User: The target is a DUF4189 domain-containing protein from Gammaproteobacteria.

Target sequence: MKPSSISLPFSLALLVTATTIAYAQTNPPNGHYEAGGSACVVAKKLGNSMAIQWATGEPSVAEAIDKAKQELNNQGYEFVFPQSNSNFRHGWMVIIKTRYRTYTGRERTSYGCGFDQLTVEAAEQRALSNLRSYSWGWKPSLGYEVIEKNQY

Starting minibinder: MSEKEEFLKEFKEYLENVDGSVTAEKLRRSAEIYIKSYRDEGLRDELEKEGKKLIKKHIKKRKK

Backbone model:
């Protein structure tokens, strides 16, 4: 079965609102970049991240998100959320992982995902910022490990 | 600890430590993701209301 690129309308509606503002600020005008879409999507329950999927180098951010969401849904995960994206066709993706105990005593796994057009170091810093934004009770002293470094 | 109490404790602690550049919309989305894990619709509605109050209070503190 081969769904069309627009067969998931609820995902498409979410993307239109969120992506327009961010992309206008990050794209240089000189044409040394080529537009596309990359994204990370995470399956979560009560702040615990149970799985992550990604897609890079897709025709659009919406398509990258849909592809990663569909893969997590196929694995049986019900609650899946886009966590990071990029509108550059090429660049670096870094995914980091941490496991820690929260303030309320829960053991939690979390991911951070970052993209950068030019360097893996900048992509990792963006992954760290992404991890911190979505990881309640995490702080840098608890550490993380890099689980993916992909140039696409 | 009840589900409501745990959410409020964790979210308040998150707000106290989150980077000041994180937008109100991202704070709301972070709470939304957590809240969607609860099966009880009444609890989800209550937590959404409480979360909005906490975010408004937090944002006011940033602008002092």
């Amino acid at each position: 079965m081969k769904p069309s690129s627009i067969s998931l309308p609820f995902s498409l509606a979410l993307l239109v609102t969120a992506t327009t503002i961010a992309y206008a600020q990050t794209n240089p005008p000189n044409g040394h970049y080529e537009a596309g879409g990359s994204a990370c999507v995470v399956a979560k329950k009560l702040g615990n991240s149970m799985a992550i999927q990604w897609a890079t180098g897709e025709p659009s951010v919406a398509e990258a998100i849909d592809k990663a969401k569909q893969e997590l849904n196929n694995q049986g995960y019900e609650f899946v959320f886009p966590q990071s994206n990029s509108n550059f066709r090429h660049g670096w993706m870094v995914i980091i992982k941490t496991r820690y105990r929260t303030y309320t005593g829960r053991e939690r796994t979390s991911y951070g995902c970052g993209f950068d057009q030019l360097t893996v170091e900048a992509a990792e810093q963006r992954a760290l910022s992404n991890l911190r934004s979505y990881s309640w009770g995490w702080k840098p002293s608890l550490g993380y490990e890099v689980i993916e470094k992909n140039q696409y | 600890m009840s589900e409501k109490e745990e959410f409020l404790k964790e979210f308040k602690e998150y707000l106290e430590n989150v980077d000041g550049s994180v937008t109100a919309e991202k704070l709301r989305r972070s709470a939304e993701i957590y809240i969607k894990s609860y099966r009880d619709e009444g609890l989800r509605d209550e937590l959404e209301k409480e979360g909005k109050k906490l975010i408004k209070k937090h944002i006011k503190k940033r602008k002092k």

All structures and binding outcomes here are computed predictions, with no experiment behind them.

What does K9I + I59E do to the binder?

Expert: Predicted binding is reduced. Lys9 in helix 1 lies against the target's Tyr103 and Thr104, while the shorter isoleucine reaches only Thr104. Position 59 in helix 3 makes no steady contact, and neither change is isolated. The starting design remains the reference.

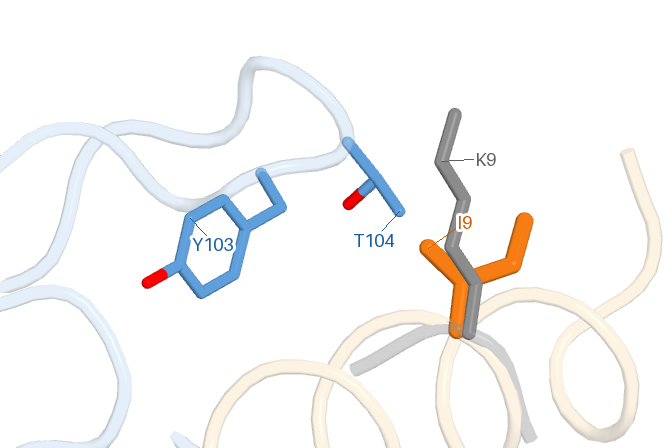
K9I near target Tyr103 and Thr104, with the old side chain gray, the new one orange and target residues blue. Dashes in these pictures mark polar contacts in a single prediction; the text counts only contacts that most of the models share.

User: What about K26E + Y34F?

Expert: This variant is predicted to bind much worse. In helix 2, Glu26 loses lysine's contact with target Ser133. Phe34 keeps tyrosine's packing against target Leu46, Gly47 and Trp136 and also touches Arg108. These modest shifts do not explain so large a drop.

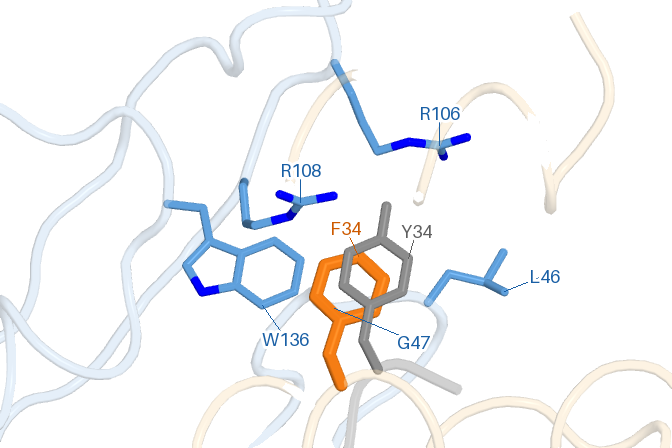
Y34F among target Leu46, Gly47, Arg108 and Trp136.

User: And Y14M + D19N?

Expert: Predicted binding falls sharply, and no reliable pose emerges. Tyr14 in helix 1 rests on target Trp136 and hydrogen-bonds to the Ser133 backbone, whereas the binder's loop residue Asp19 only grazes the target. Losing the ring and hydroxyl is the likelier cause.

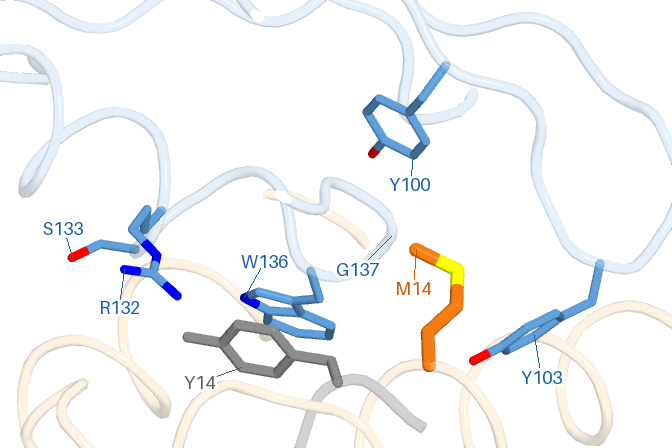
Y14M near target Arg132, Ser133 and Trp136.

User: How does F7T + K9Q + R29Y + I33L fare?

Expert: Far worse, with the model unable to place the binder confidently. All the changes affect contacts: Phe7 with target Trp136, Lys9 with Tyr103 and Thr104, Arg29 with the Pro82 backbone, and Ile33 with Lys44, Phe81 and Tyr134. None can be singled out.

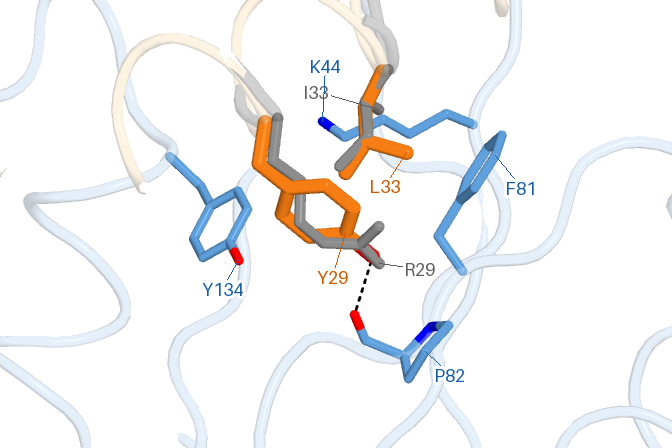
I33L and R29Y near target Lys44, Phe81, Pro82 and Tyr134.

User: What happens with R28L + R29Q + Y34K + G42P?

Expert: Predicted binding is greatly reduced, and the pose shifts. Lys34 finds new backbone hydrogen bonds but sits near the target's positive Lys44 and Arg108, which probably repel it. Gln29 loses arginine's bond to the target's Pro82 backbone. Positions 28 and 42 make no steady contact.

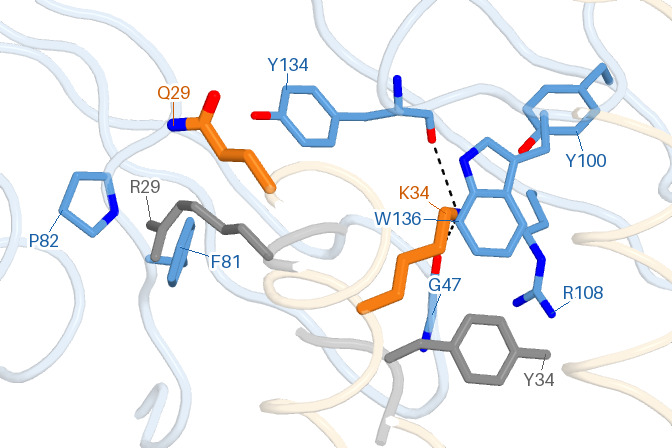
Y34K and R29Q near target Pro82, Arg108, Tyr134 and Trp136.

User: What does E6K + N17L do?

Expert: It is predicted to bind far worse, without a dependable pose. In helix 1, Glu6 forms a salt bridge with target Arg106, and Asn17 makes a backbone hydrogen bond with Arg132. Reversing the charge at position 6 plausibly turns attraction into repulsion.

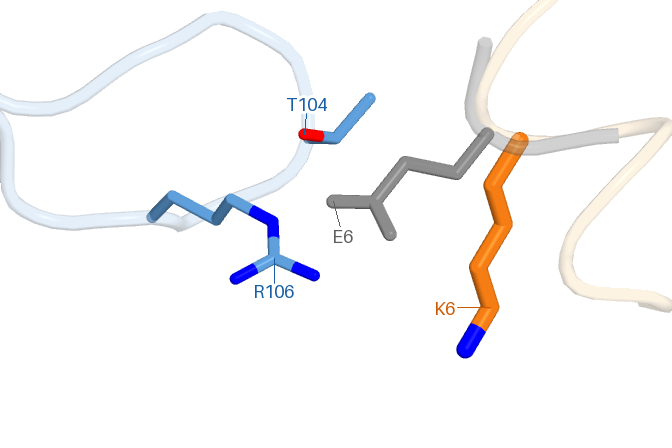
E6K, overlaid on the reference pose, beside target Thr104 and Arg106.

User: And E3K + K26Q + G51V?

Expert: Predicted binding is much reduced. Gln26 loses lysine's contact with target Ser133, Lys3 in helix 1 just brushes target Leu46, and Val51 in helix 3 has no steady partner. The contacts give no clear reason for the size of the loss.

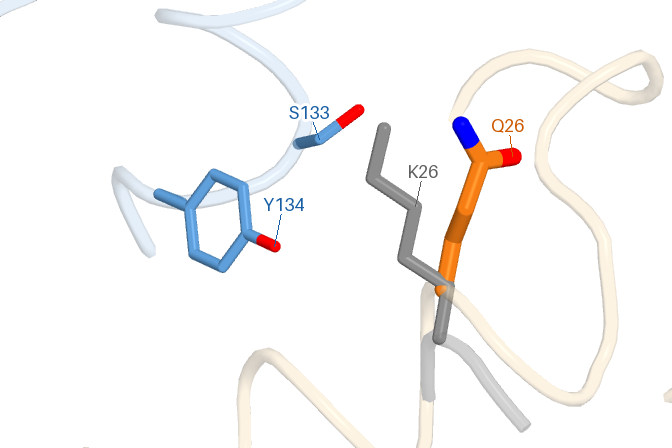
K26Q beside target Ser133 and Tyr134.

User: What comes of E10H + N17Q + K36N?

Expert: A large drop in predicted binding, with no trustworthy pose. Glu10 in helix 1 hydrogen-bonds to target Thr102 and Thr104 and pairs with Arg108, and histidine lacks the negative charge for that pairing. Asn17's contact with target Arg132 and Lys36's with Phe81 may also matter.

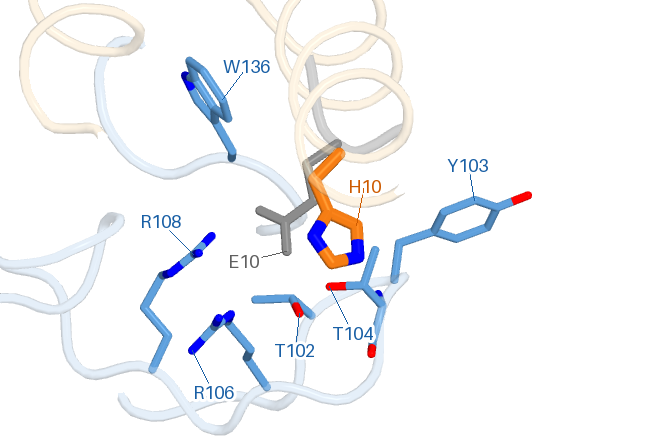
E10H, overlaid on the reference pose, near target Thr102, Thr104 and Arg108.

User: How about Y34E + S37N?

Expert: This pair is predicted to bind much worse, and its placement is uncertain. Glutamate removes the ring lying against target Leu46 and Trp136. Asparagine may also fit poorly where Ser37, in helix 2, hydrogen-bonds to the target's Leu46 backbone.

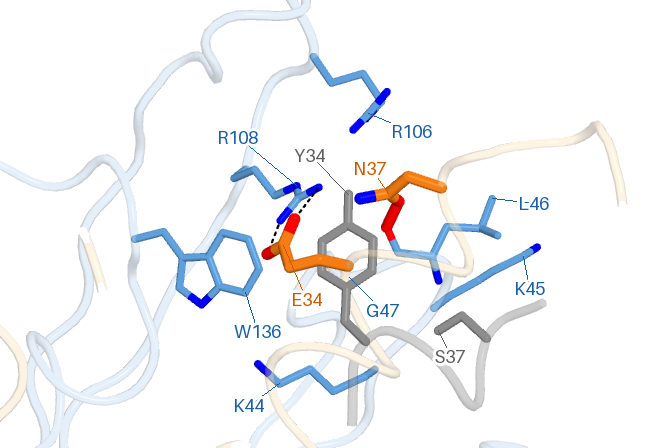
Y34E and S37N near target Lys45, Leu46, Gly47 and Trp136.

User: And E13Q + S37R?

Expert: Predicted binding drops steeply, leaving no credible pose. Glu13 in helix 1 touches target Tyr103, and glutamine keeps its size but not its charge. Arginine is the harsher change, probably too bulky and positive for Ser37's place near target Lys44 and Lys45.

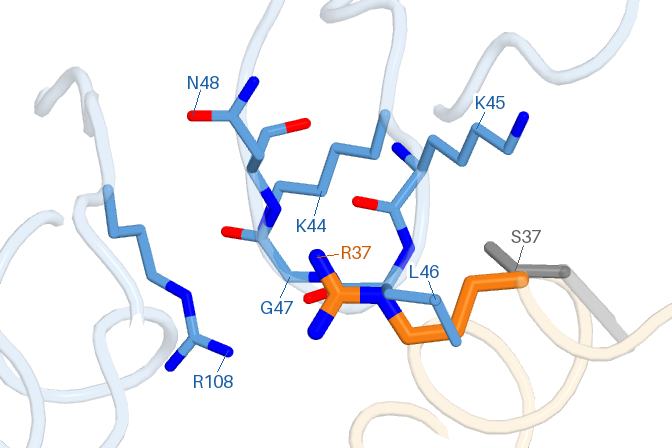
S37R, overlaid on the reference pose, near target Lys44, Lys45 and Leu46.

User: What does E6R + K36I do?

Expert: It is predicted to bind far worse, with no settled pose. As with E6K, a positive side chain replaces the partner of target Arg106, suggesting a preference for an acid here. However, Lys36, which rests on target Phe81, changes too.

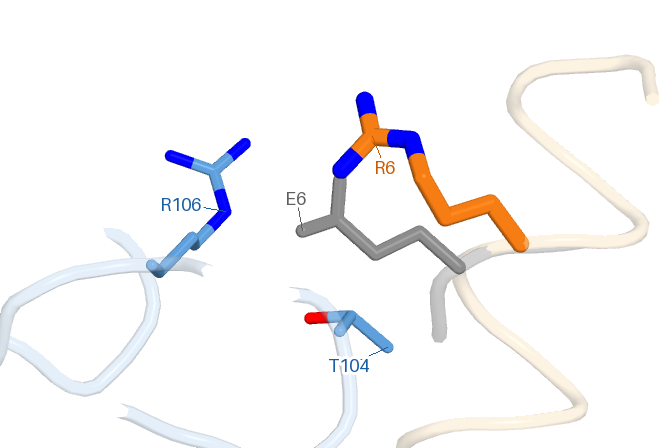
E6R, overlaid on the reference pose, beside target Thr104 and Arg106.

User: What about Y14H + K26Y + Y34E?

Expert: Predicted binding is heavily reduced, and the model cannot place the binder reliably. Both tyrosines that pack against target Trp136 give way to smaller, more polar residues, probably weakening that aromatic cluster. Lys26, beside target Ser133, is also replaced.

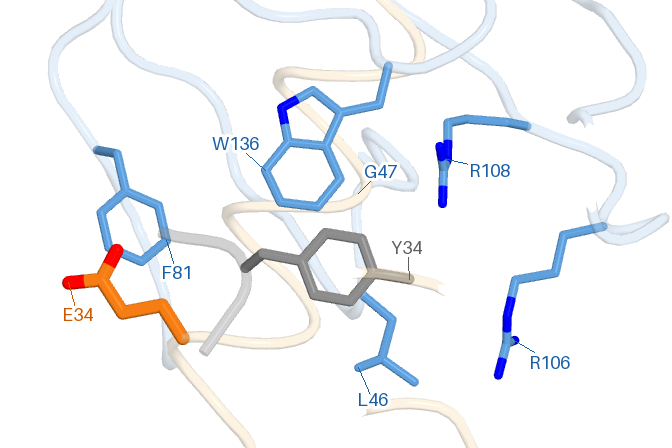
Y34E, overlaid on the reference pose, near target Leu46, Gly47 and Trp136.

User: And E6Q + F11D + K36M?

Expert: The variant is predicted to bind much worse and lacks a convincing pose. Gln6 cannot form the salt bridge with target Arg106, and Asp11 puts a charge where phenylalanine meets Trp136. Either could be costly, as could replacing Lys36 against target Phe81.

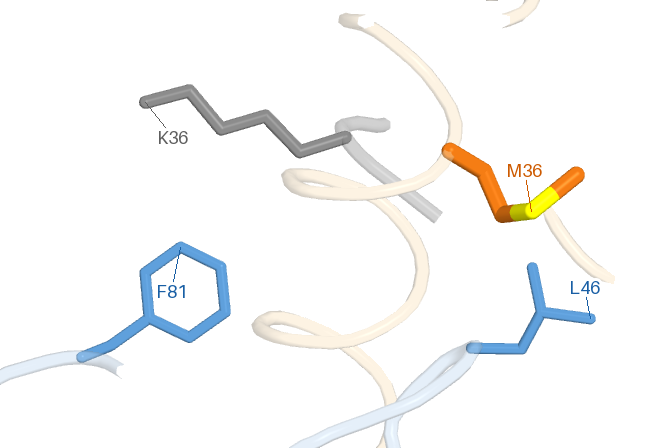
K36M, overlaid on the reference pose, near target Leu46 and Phe81.

User: How does K9F + E13G fare?

Expert: Predicted binding is greatly reduced. Phe9 keeps lysine's contacts with target Tyr103 and Thr104, while Gly13 trades packing on Tyr103 for a backbone hydrogen bond. Binder Tyr34 and Ser37 also stop packing against target Leu46. Glycine may loosen helix 1, though the contacts cannot show that.

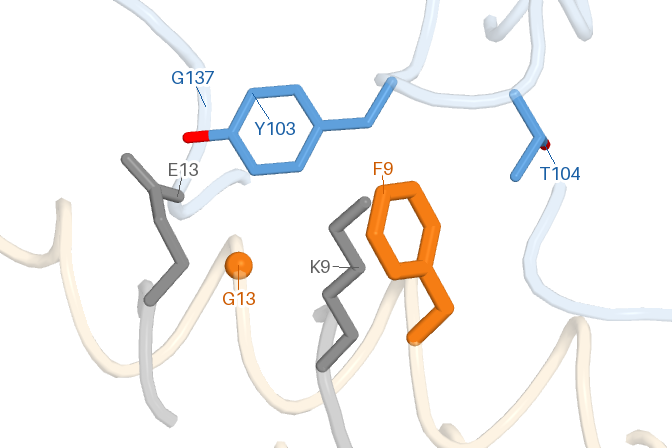
K9F and E13G near target Tyr103, Thr104 and Gly137.

User: What happens with S21L + K26Q + I33T + S37T?

Expert: Predicted binding is improved, making this the reference. Thr33 gives up isoleucine's contact with target Tyr134 but keeps Phe81 and hydrogen-bonds to Lys44. Thr37 retains serine's bond to the target's Leu46 backbone and now packs against Lys44, Phe79 and Phe81.

Threonine's hydroxyl and methyl seem suited to this partly polar, partly aromatic patch, though no change is isolated. Gln26 touches target Ser133 this time, and the binder's loop residue Leu21 has no steady contact.

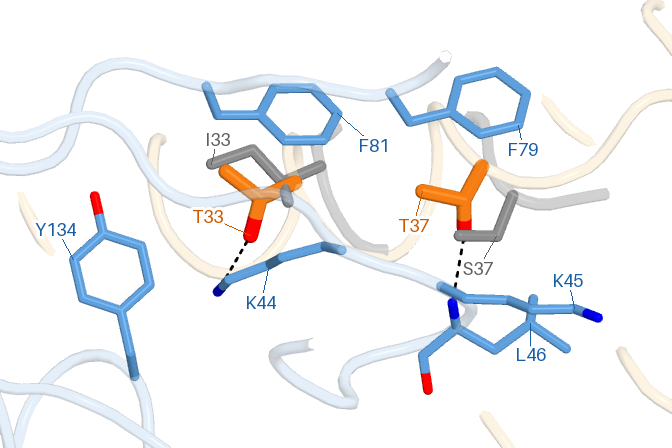
S37T and I33T near target Lys44, Leu46, Phe79 and Phe81.

User: And T23S + G51V + I55V?

Expert: This is predicted to bind better and becomes the reference. Neither loop position 23 nor helix 3 positions 51 and 55 contact the target steadily, so the effect is presumably indirect. Binder Gln26 gains hydrogen bonds to target Ser133 and Tyr134. G51V also appears in an earlier, poorer variant, so it is no guarantee of a gain.

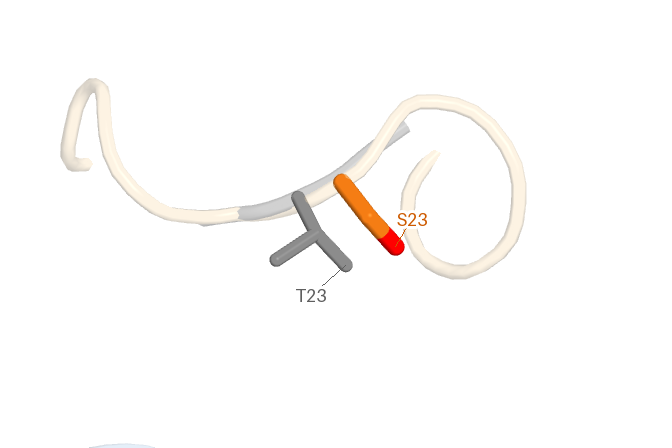
T23S, with no target residue close enough to be drawn.

User: What does F7M + E10M + E13Q + Y38Q do?

Expert: Predicted binding falls a long way, and no firm pose remains. Met10 cannot replace glutamate's salt bridge to target Arg108. The variant also removes the rings of Phe7, against target Trp136, and Tyr38, against Leu46, and neutralizes Glu13 beside Tyr103, so the cause may be shared.

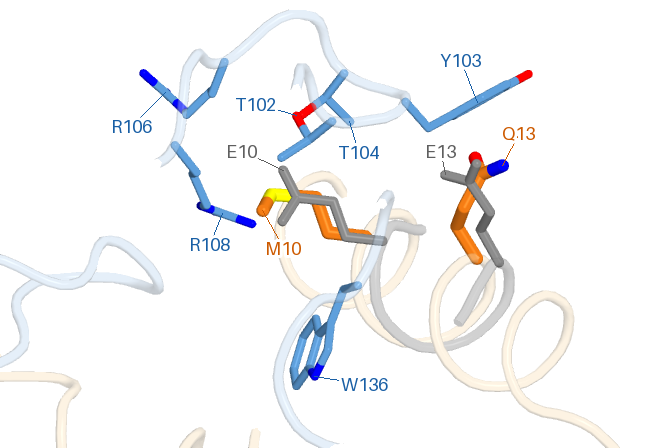
E10M and E13Q, overlaid on the reference pose, near target Tyr103, Thr104 and Arg108.

User: How about K9I + D45K?

Expert: Predicted binding is improved, and both changes join the reference. Ile9 lies against target Tyr103 and Thr104, like the starting lysine, while Lys45 in the binder's helix 3 has no steady contact. Binder Glu13 gains packing on target Thr102 and Gly137, and Glu16 bonds to Tyr103, although hydrogen bonds from Glu6, Glu10 and Gln26 are lost. K9I with I59E fares worse, so its value may depend on context.

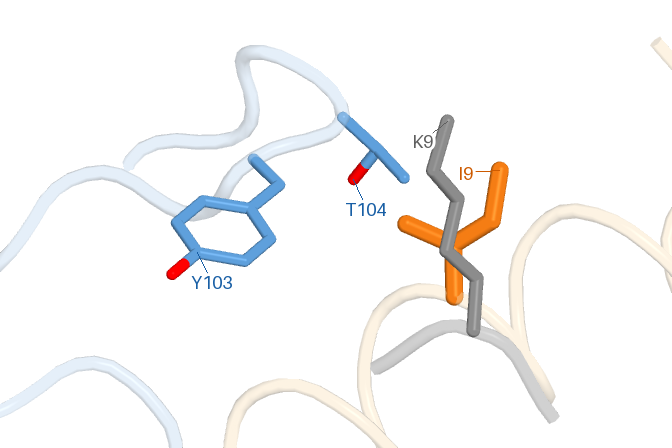
K9I beside target Tyr103 and Thr104.

User: And E10N + Y14L?

Expert: This variant is predicted to bind far worse, with no reliable placement. Asparagine lacks the charge to pair with target Arg108, and leucine has neither tyrosine's ring for Trp136 nor its hydroxyl for the Ser133 backbone. Both losses probably matter.

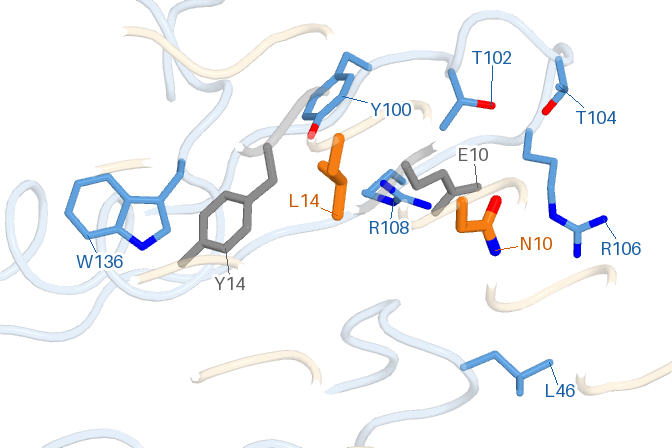
E10N and Y14L near target Thr104, Arg108 and Trp136.

User: Which design is best overall?

Expert: The one carrying K9I + S21L + T23S + K26Q + I33T + S37T + D45K + G51V + I55V. It is predicted to bind far better than the start, with a confidently modelled interface.

Final sequence: MSEKEEFLIEFKEYLENVDGLVSAEQLRRSAETYIKTYRDEGLRKELEKEVKKLVKKHIKKRKK

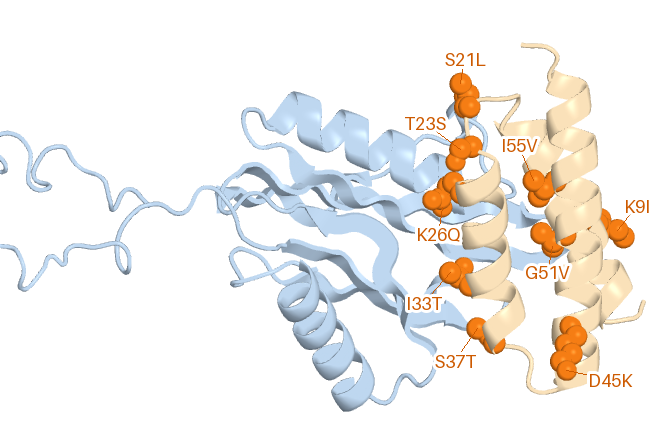
The final complex, with the target pale blue, the binder pale orange and side chains that differ from the start as orange spheres.

User: What does this target want from a binder?

Expert: The predictions favor an aromatic cluster around target Trp136, supplied by binder Phe7, Phe11, Tyr14 and Tyr34. The tyrosines also hydrogen-bond, Tyr14 to the target's Ser133 backbone and Tyr34 to Arg108. Glutamates at binder positions 6 and 10 are favored as partners for target Arg106 and Arg108.

On helix 2, the best predictions have threonines at positions 33 and 37 against target Lys44 and Phe81, and glutamine at 26 beside Ser133 and Tyr134. Binder Arg29 bonds to the target's Pro82 backbone, while Lys36 and Tyr38 cover Phe81 and Leu46.

The predictions argue against removing those rings or acids, putting positive charge at 6, 34 or 37, placing a large residue at 37, or using glycine at 13. Because every variant combines changes, these preferences are inferences rather than isolated effects.